The target was a polyketide cyclase from Actinomycetota.

Target sequence: MSPHEVVEVVTIAAPPSAVWAAVSDPCGYGRWSPEATGAQRTSGDGAWAVGDRFTGLNKARLSWRTQCRVVVAQTERRFAFDVNVGPLPIARWAFELEELPDGRTFVTQRWTDRRDGVLGALAKPAGIPVGRGYDAATRNRQTMRATLDALKAELEGAN

Starting minibinder sequence: MKIKKEIKGDILIAYIDGKPVIEAKKEEYLEMVYKKGAKDDKSAEKFLKKNPILALALLLKEVR

Modelled complex:
């Protein structure tokens, strides 16, 4: 059985360089992302590189802060970072870009669950159901769809 | 790993190793605990006081 992962895609009428500028700068996510309200860079400067760290700022039903580290930074191709809350691994987020023959960009957003069962193990002794009515993959599919639609609108409407 | 919580009026703040990581309105965290067996606000607050790691686990279900 594969790990928990959600993939959503969109085609954006913008070149890979424009898409890259948006997805490779976590500090700018608040302009278009529904839940990522911003980021505070905590290491490095200039272009984001593997190993650079930031605090992610997020809001949905609640607000949370994450400790993030860039794990992939392949210009105009792939940008990914790992997300922790304190010492707890939570997720990996990735954007993958492919230039189409007509110059548009095919964008894949990928969420990978890095929770090693800790949440479930903590919840089970208290009788807390893990799966019913509250499905992280289902919620992420919805929010990732909204994120990609917002990114598309931002980049196609920026002119 | 040291987990701590603080309730200021309508806001719960969860800390890990002295740093705030989660902030939730009272209604939101009580709703999560009510679905897990608490009967009223006083019972929910008692549950959170006695079970800080589990309370954090409930809140972490919203973190992505």
């Amino acid at each position: 059985m594969s790990p928990h992962e959600v993939v959503e895609v969109v085609t954006i009428a913008a070149p890979p360089s424009a898409v890259w500028a948006a997805v490779s700068d976590p500090c700018g996510y608040g302009r278009w992302s529904p839940e990522a309200t911003g980021a505070q860079r905590t290491s490095g400067d200039g272009a984001w590189a593997v190993g650079d760290r930031f605090t992610g700022l997020n809001k949905a039903r609640l607000s949370w802060r994450t400790q993030c580290r860039v794990v992939v930074a392949q210009t105009e191709r792939r940008f990914a970072f790992d997300v922790n809350v304190g010492p707890l691994p939570i997720a990996r987020w990735a954007f993958e870009l492919e230039e189409l023959p007509d110059g548009r960009t095919f964008v894949t957003q990928r969420w990978t669950d890095r929770r090693d069962g800790v949440l479930g193990a903590l919840a089970k002794p208290a009788g807390i159901p893990v799966g019913r009515g509250y499905d992280a993959a289902t919620r992420n599919r919805q929010t990732m769809r909204a994120t990609l639609d917002a990114l598309k609108a931002e980049l196609e409407g920026a002119n | 790993m040291k987990i701590k919580k603080e309730i200021k009026g309508d806001i719960l703040i969860a800390y890990i190793d002295g740093k705030p990581v989660i902030e939730a309105k009272k209604e939101e965290y009580l709703e999560m605990v009510y679905k897990k067996g608490a009967k009223d606000d006083k019972s929910a607050e008692k549950f959170l006081k006695k079970n800080p790691i589990l309370a954090l686990a409930l809140l972490l279900k919203e973190v992505r």

All structures and outcomes described here were predicted computationally, and none was verified in the laboratory.

## Candidate 1: E23D/E62T

The double mutation E23D/E62T ranked lower than the starting design, which remained the incumbent, or best design so far. Binder E23, in the third strand, had paired backbone to backbone with target S63, while binder E62, in the third helix, had formed salt bridges with target R61 and R139. Threonine could not supply that charge, but the candidate had no reliable pose, and neither mutation could be singled out.

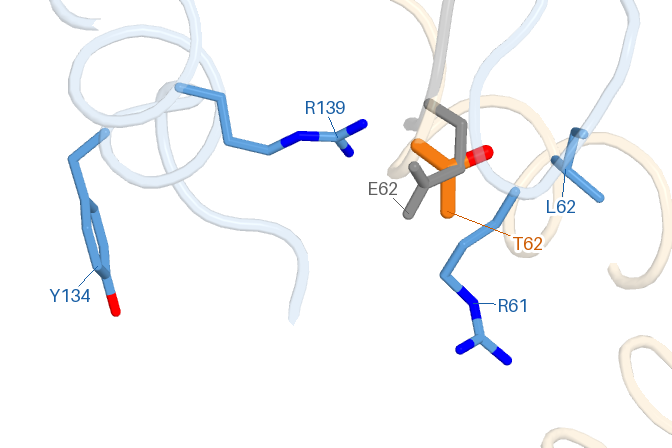
Binder mutation E62T, with the old side chain in gray, the new one in orange, and target R61, L62, Y134 and R139 in blue. Only one of the repeated predictions is pictured each time, with dashes for its possible hydrogen bonds; the text goes by what most predictions agree on, which may be fewer bonds.

## Candidate 2: I22Y/E23A/K36M/R64W

Combining I22Y/E23A/K36M/R64W gave a poorer predicted binder. In the incumbent, I22 rested against target L62, and the terminal R64 made a salt bridge with target E35 and a hydrogen bond with N140. Large aromatic rings may have fitted poorly at either position, although the new complex was too uncertain to show this.

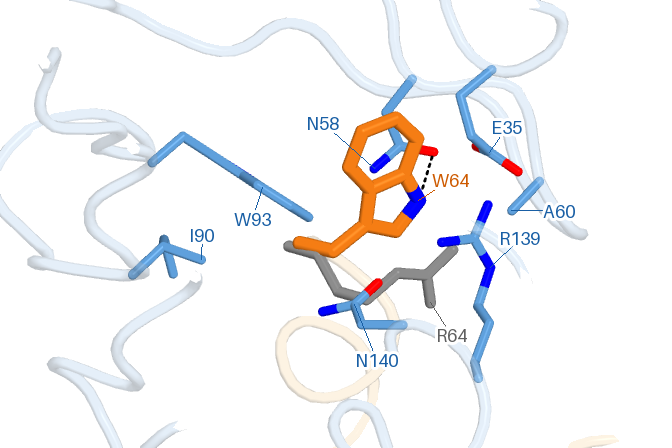
Binder mutation R64W among target residues including E35, W93, R139 and N140.

## Candidate 3: L60E/K61V

With L60E/K61V, the design was less likely to bind, by the model. Binder L60 had lain against target V85 and L119, and binder K61 against target Y134. No dependable pose emerged, but placing a carboxylate against hydrophobic side chains plausibly cost it hydration without offering a compensating partner.

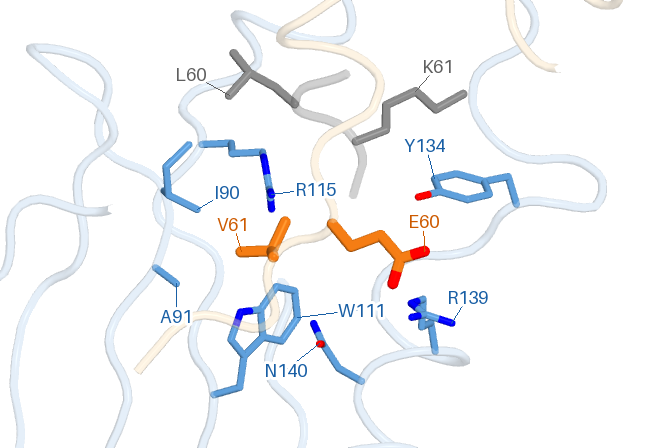
Binder mutations L60E/K61V overlaid on the incumbent's pose, near target I90, R115 and Y134.

## Candidate 4: V63L

The single mutation V63L was predicted to be damaging. Binder V63 had nestled against target W64 and I90, with its backbone hydrogen bonded to R115, whereas the leucine variant could not be placed with confidence. Since both side chains are hydrophobic, the result suggested a requirement for valine's compact, branched shape.

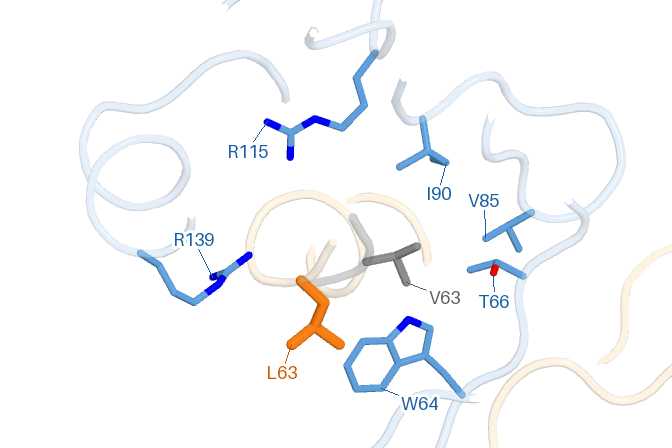
Binder mutation V63L beside target W64, V85, I90 and R115.

## Candidate 5: E28A/L54Q

E28A/L54Q ranked about level with the incumbent and was not kept. Alanine gave up the salt bridge from binder E28 to target R61. Glutamine at binder position 54 still met target A126 and I128 but no longer A123, and some strand contacts with target P87 and L62 also disappeared. These interactions appeared dispensable in this setting.

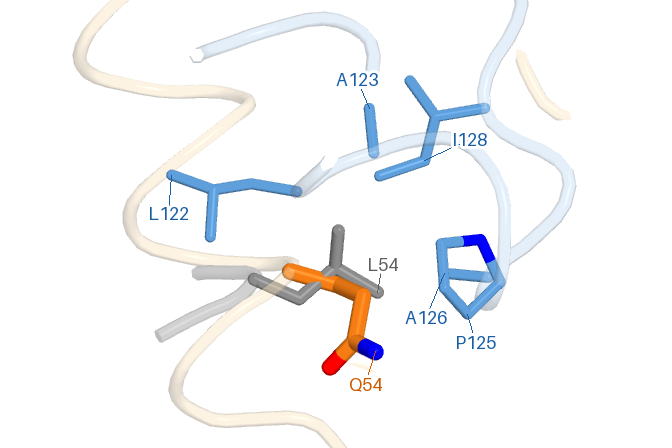
Binder mutation L54Q near target A123, A126 and I128.

## Candidate 6: V63Q/R64S

Changing the last two residues by V63Q/R64S lowered the ranking and left the pose uncertain. A longer, polar glutamine replaced the valine that had faced target W64 and I90, while serine removed the charge paired with target E35. The earlier V63L result made position 63 a reasonable suspect, but this pair could not separate the two effects.

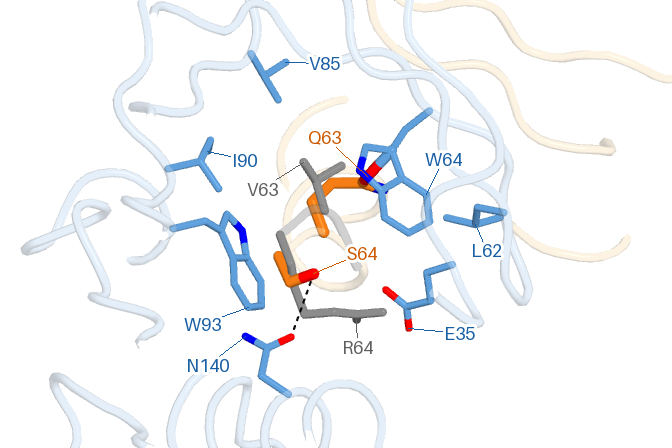
Binder mutations V63Q/R64S with target E35, W64, I90 and N140.

## Candidate 7: K61R

K61R was predicted to be tolerated, with essentially no change in rank, and the starting design stayed in place. The binder's arginine leaned on target Y134 as its lysine had, consistent with two long, positively charged side chains doing similar work.

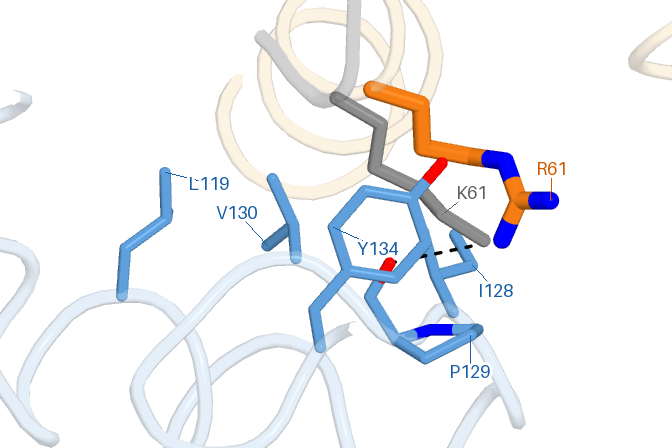
Binder mutation K61R near target V130 and Y134.

## Candidate 8: K36A/I53P

K36A/I53P ranked higher and became the incumbent. Binder K36 had only grazed target I128, and alanine made no persistent contact. Proline preserved the contact of binder position 53 with target L122, which binder L56 now also reached, while binder A24 lost its packing against target L62. Proline restricts the backbone and often suits the beginning of a helix, so it may have steadied the third helix, though its effect was not isolated.

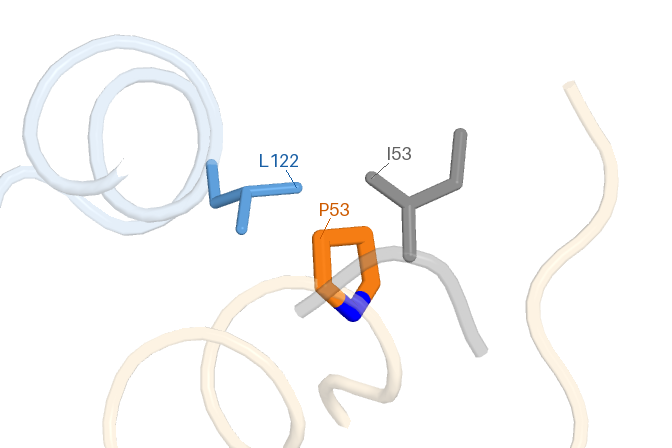
Binder mutation I53P next to target L122.

## Candidate 9: L56Y/R64H

A far poorer predicted binder resulted from L56Y/R64H. Tyrosine put a larger ring where binder L56 had met target L122. Histidine, shorter than arginine and mostly neutral, was unlikely to preserve the salt bridge to target E35. Either could have mattered, and there was no trustworthy pose to distinguish them.

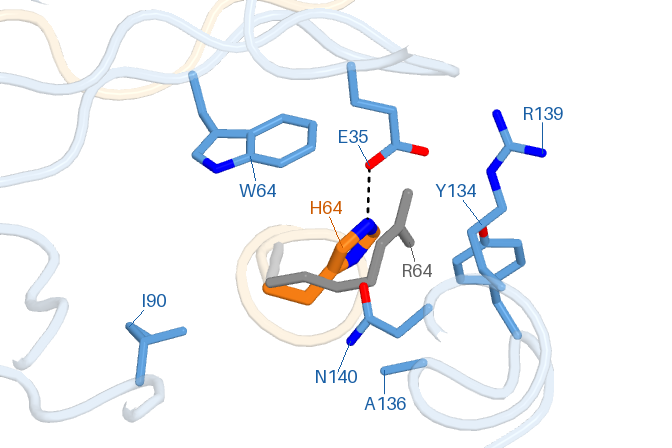
Binder mutation R64H with target E35, R139 and N140.

## Candidate 10: E31R/L59I/E62R/R64F

E31R/L59I/E62R/R64F ranked far lower than the incumbent. Binder E31 and E62 had both formed salt bridges with target R61, so reversing their charges probably replaced attraction with repulsion. The candidate, which could not be positioned reliably, also altered binder L59 beside target L62 and removed the terminal side chain's capacity for hydrogen bonding.

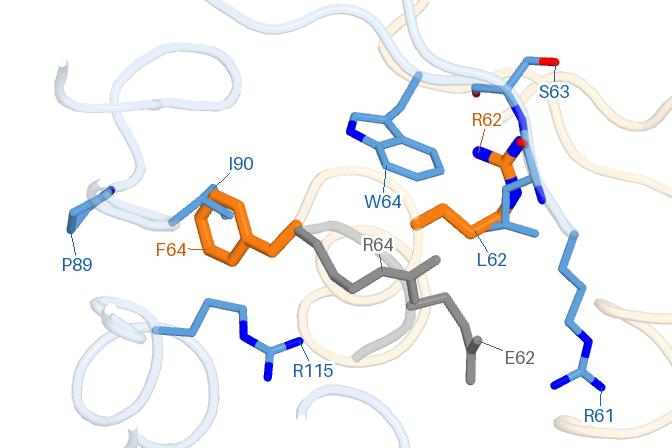
Binder mutations E62R/R64F overlaid on the incumbent's pose, near target R61, L62, W64 and R115.

## Candidate 11: E28I/R64S

The pair E28I/R64S was predicted to be advantageous and was carried forward. Binder I28 lost the salt bridge to target R61 but lay against both R61 and L62. Binder S64 hydrogen bonded to target E35 and, through its backbone, to W93, while the backbone of binder E62 gained a bond to target R139.

Removing the arginine may also have relieved repulsion from target R139. Neither mutation was tested alone, but R64S was evidently compatible with improvement, strengthening the suspicion against V63Q in candidate 6.

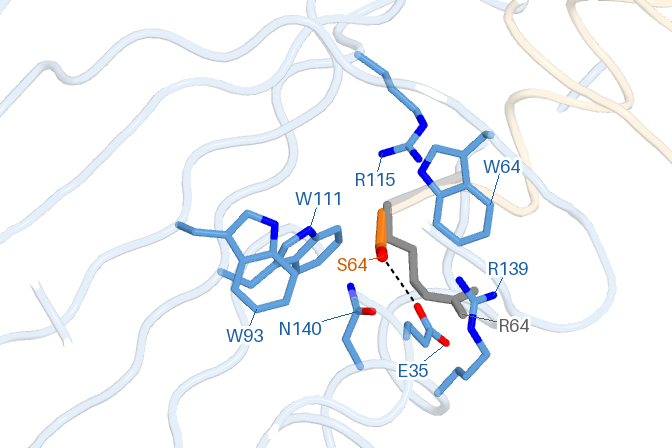
Binder mutation R64S among target E35, W93, R139 and N140.

## Candidate 12: L30Y/E31N

After L30Y/E31N, the design was about as likely to bind, by the model, and the incumbent stood. Binder position 30 had no lasting target contact with either side chain. Asparagine lost the salt bridge from binder E31 to target R61, while binder S64 gained a hydrogen bond to target N140. That salt bridge therefore seemed inessential.

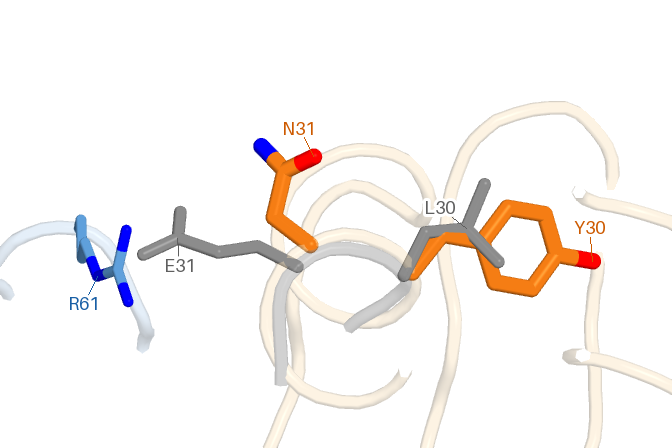
Binder mutations L30Y/E31N with target R61.

## Candidate 13: M32Y/E62Y

M32Y/E62Y left the ranking about unchanged and was not adopted. Binder Y32 lost methionine's contact with target L62. Binder Y62 exchanged the salt bridge to target R61 for a hydrogen bond to its backbone, and spread across target A60, R61, L62, W64 and R139. This broader packing may have offset the losses, showing that an acid was not obligatory here.

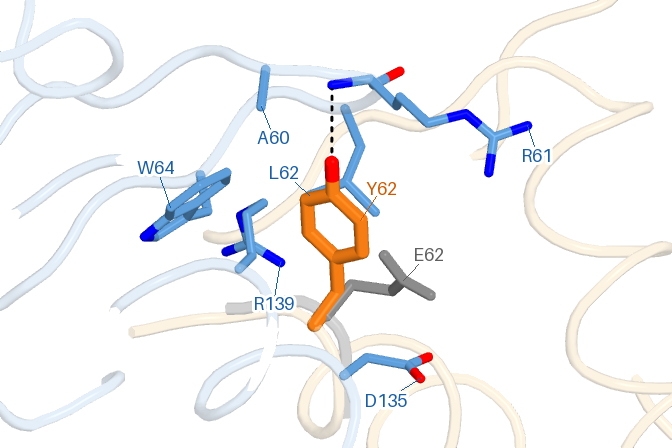
Binder mutation E62Y beside target A60, R61, L62, W64 and R139.

## Candidate 14: K5I

K5I alone produced a better predicted binder, which became the incumbent. Neither lysine nor isoleucine at this position in the binder's first strand engaged the target steadily, although binder S64 gained a hydrogen bond to target N140. Direct contacts did not explain the result; isoleucine's preference for strands may have supported the binder's own fold.

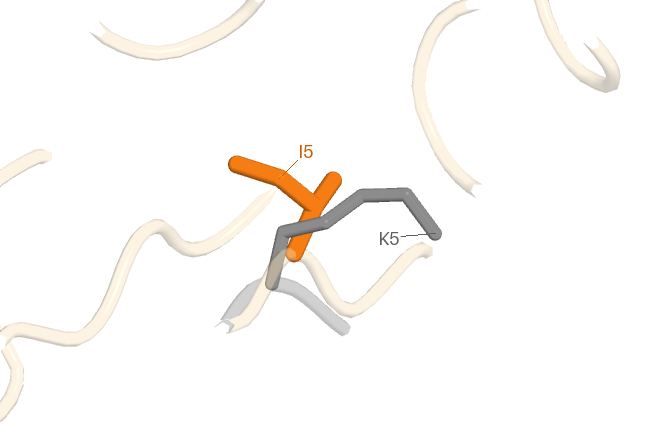
Binder mutation K5I, with no target residue close enough to be drawn.

## Candidate 15: P20E/A24V/K35A/A38V

P20E/A24V/K35A/A38V ranked higher, and all four mutations were retained. Binder V24 packed against target L62, which alanine had only brushed, while the other three positions made little or no contact. Binder K61 gained backbone-mediated hydrogen bonds with target R115, R132 and A136, although binder I22 and I28 lost contact with target W64 and L62, respectively. Better filling beside L62 and a resettled third helix were both plausible contributions.

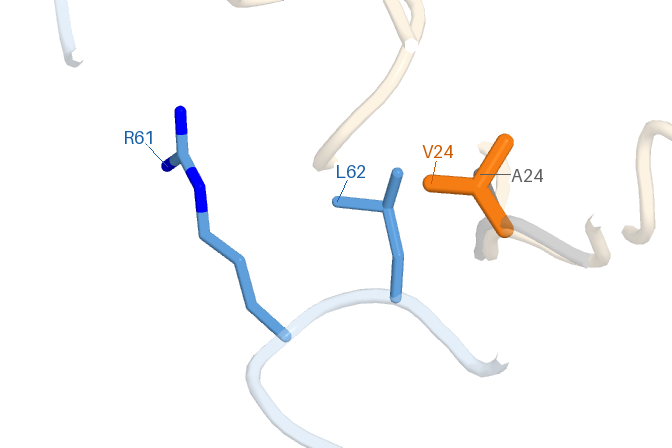
Binder mutation A24V next to target R61 and L62.

## Candidate 16: A57V/V63W

A57V/V63W was predicted to be severely damaging and was discarded. Binder A57 had fitted against target L119, L122 and V130, whereas valine met L122 and A123. Tryptophan at binder position 63 kept contact with target W64 but lost I90. Binder F47, P53 and L54 also parted from target I128, L122 and A123, respectively, suggesting that the added bulk had displaced the helical face.

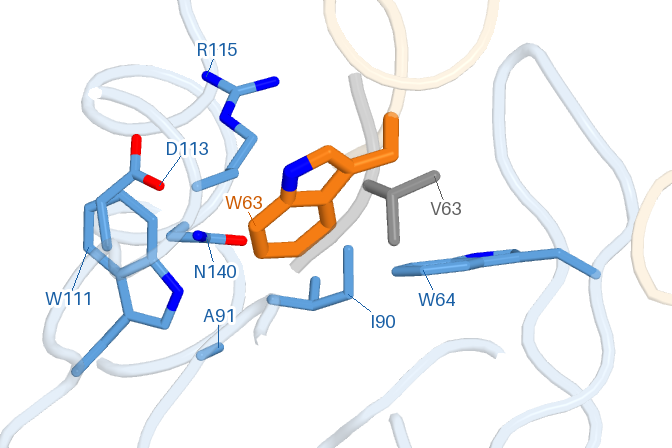
Binder mutation V63W among target W64, I90, W111 and R115.

## The resulting design

Candidate 15 was the best overall. Carrying K5I/P20E/A24V/E28I/K35A/K36A/A38V/I53P/R64S, it ranked far higher than the starting design and had a confidently predicted interface.

Final sequence: MKIKIEIKGDILIAYIDGKEVIEVKKEIYLEMVYAAGVKDDKSAEKFLKKNPPLALALLLKEVS

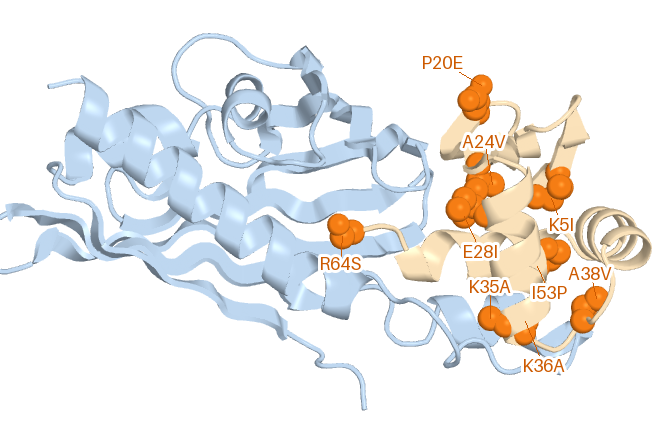
The final complex, with the target in pale blue, the binder in pale orange and side chains that differ from the start as orange spheres.

## What the predictions favored

The favored binder combined strand pairing with hydrophobic packing. The backbones of its V21 and E23 paired with target R65 and S63, while its nonpolar I22, V24, M32 and L59 gathered around target L62. Along the third helix, binder P53, L54, L56, A57 and L60 covered hydrophobic target residues from L119 to V130, with L60 also reaching V85 and I90.

Near the binder's C terminus, the predictions accepted lysine or arginine at 61 and glutamate or tyrosine at 62. They favored valine at 63, against target W64 and I90, and the best designs had a small, polar serine at 64, near target E35 and N140. Away from the interface, they preferred isoleucine to lysine at binder position 5.

Individual salt bridges to target R61 could be spared, but the candidate that faced it with arginines fared much worse. The clearest change to avoid was enlarging binder V63. On the less direct evidence of combined mutations, the predictions also disfavored an acid at binder position 60, extra bulk at 56 or 57, and aromatic rings at 64.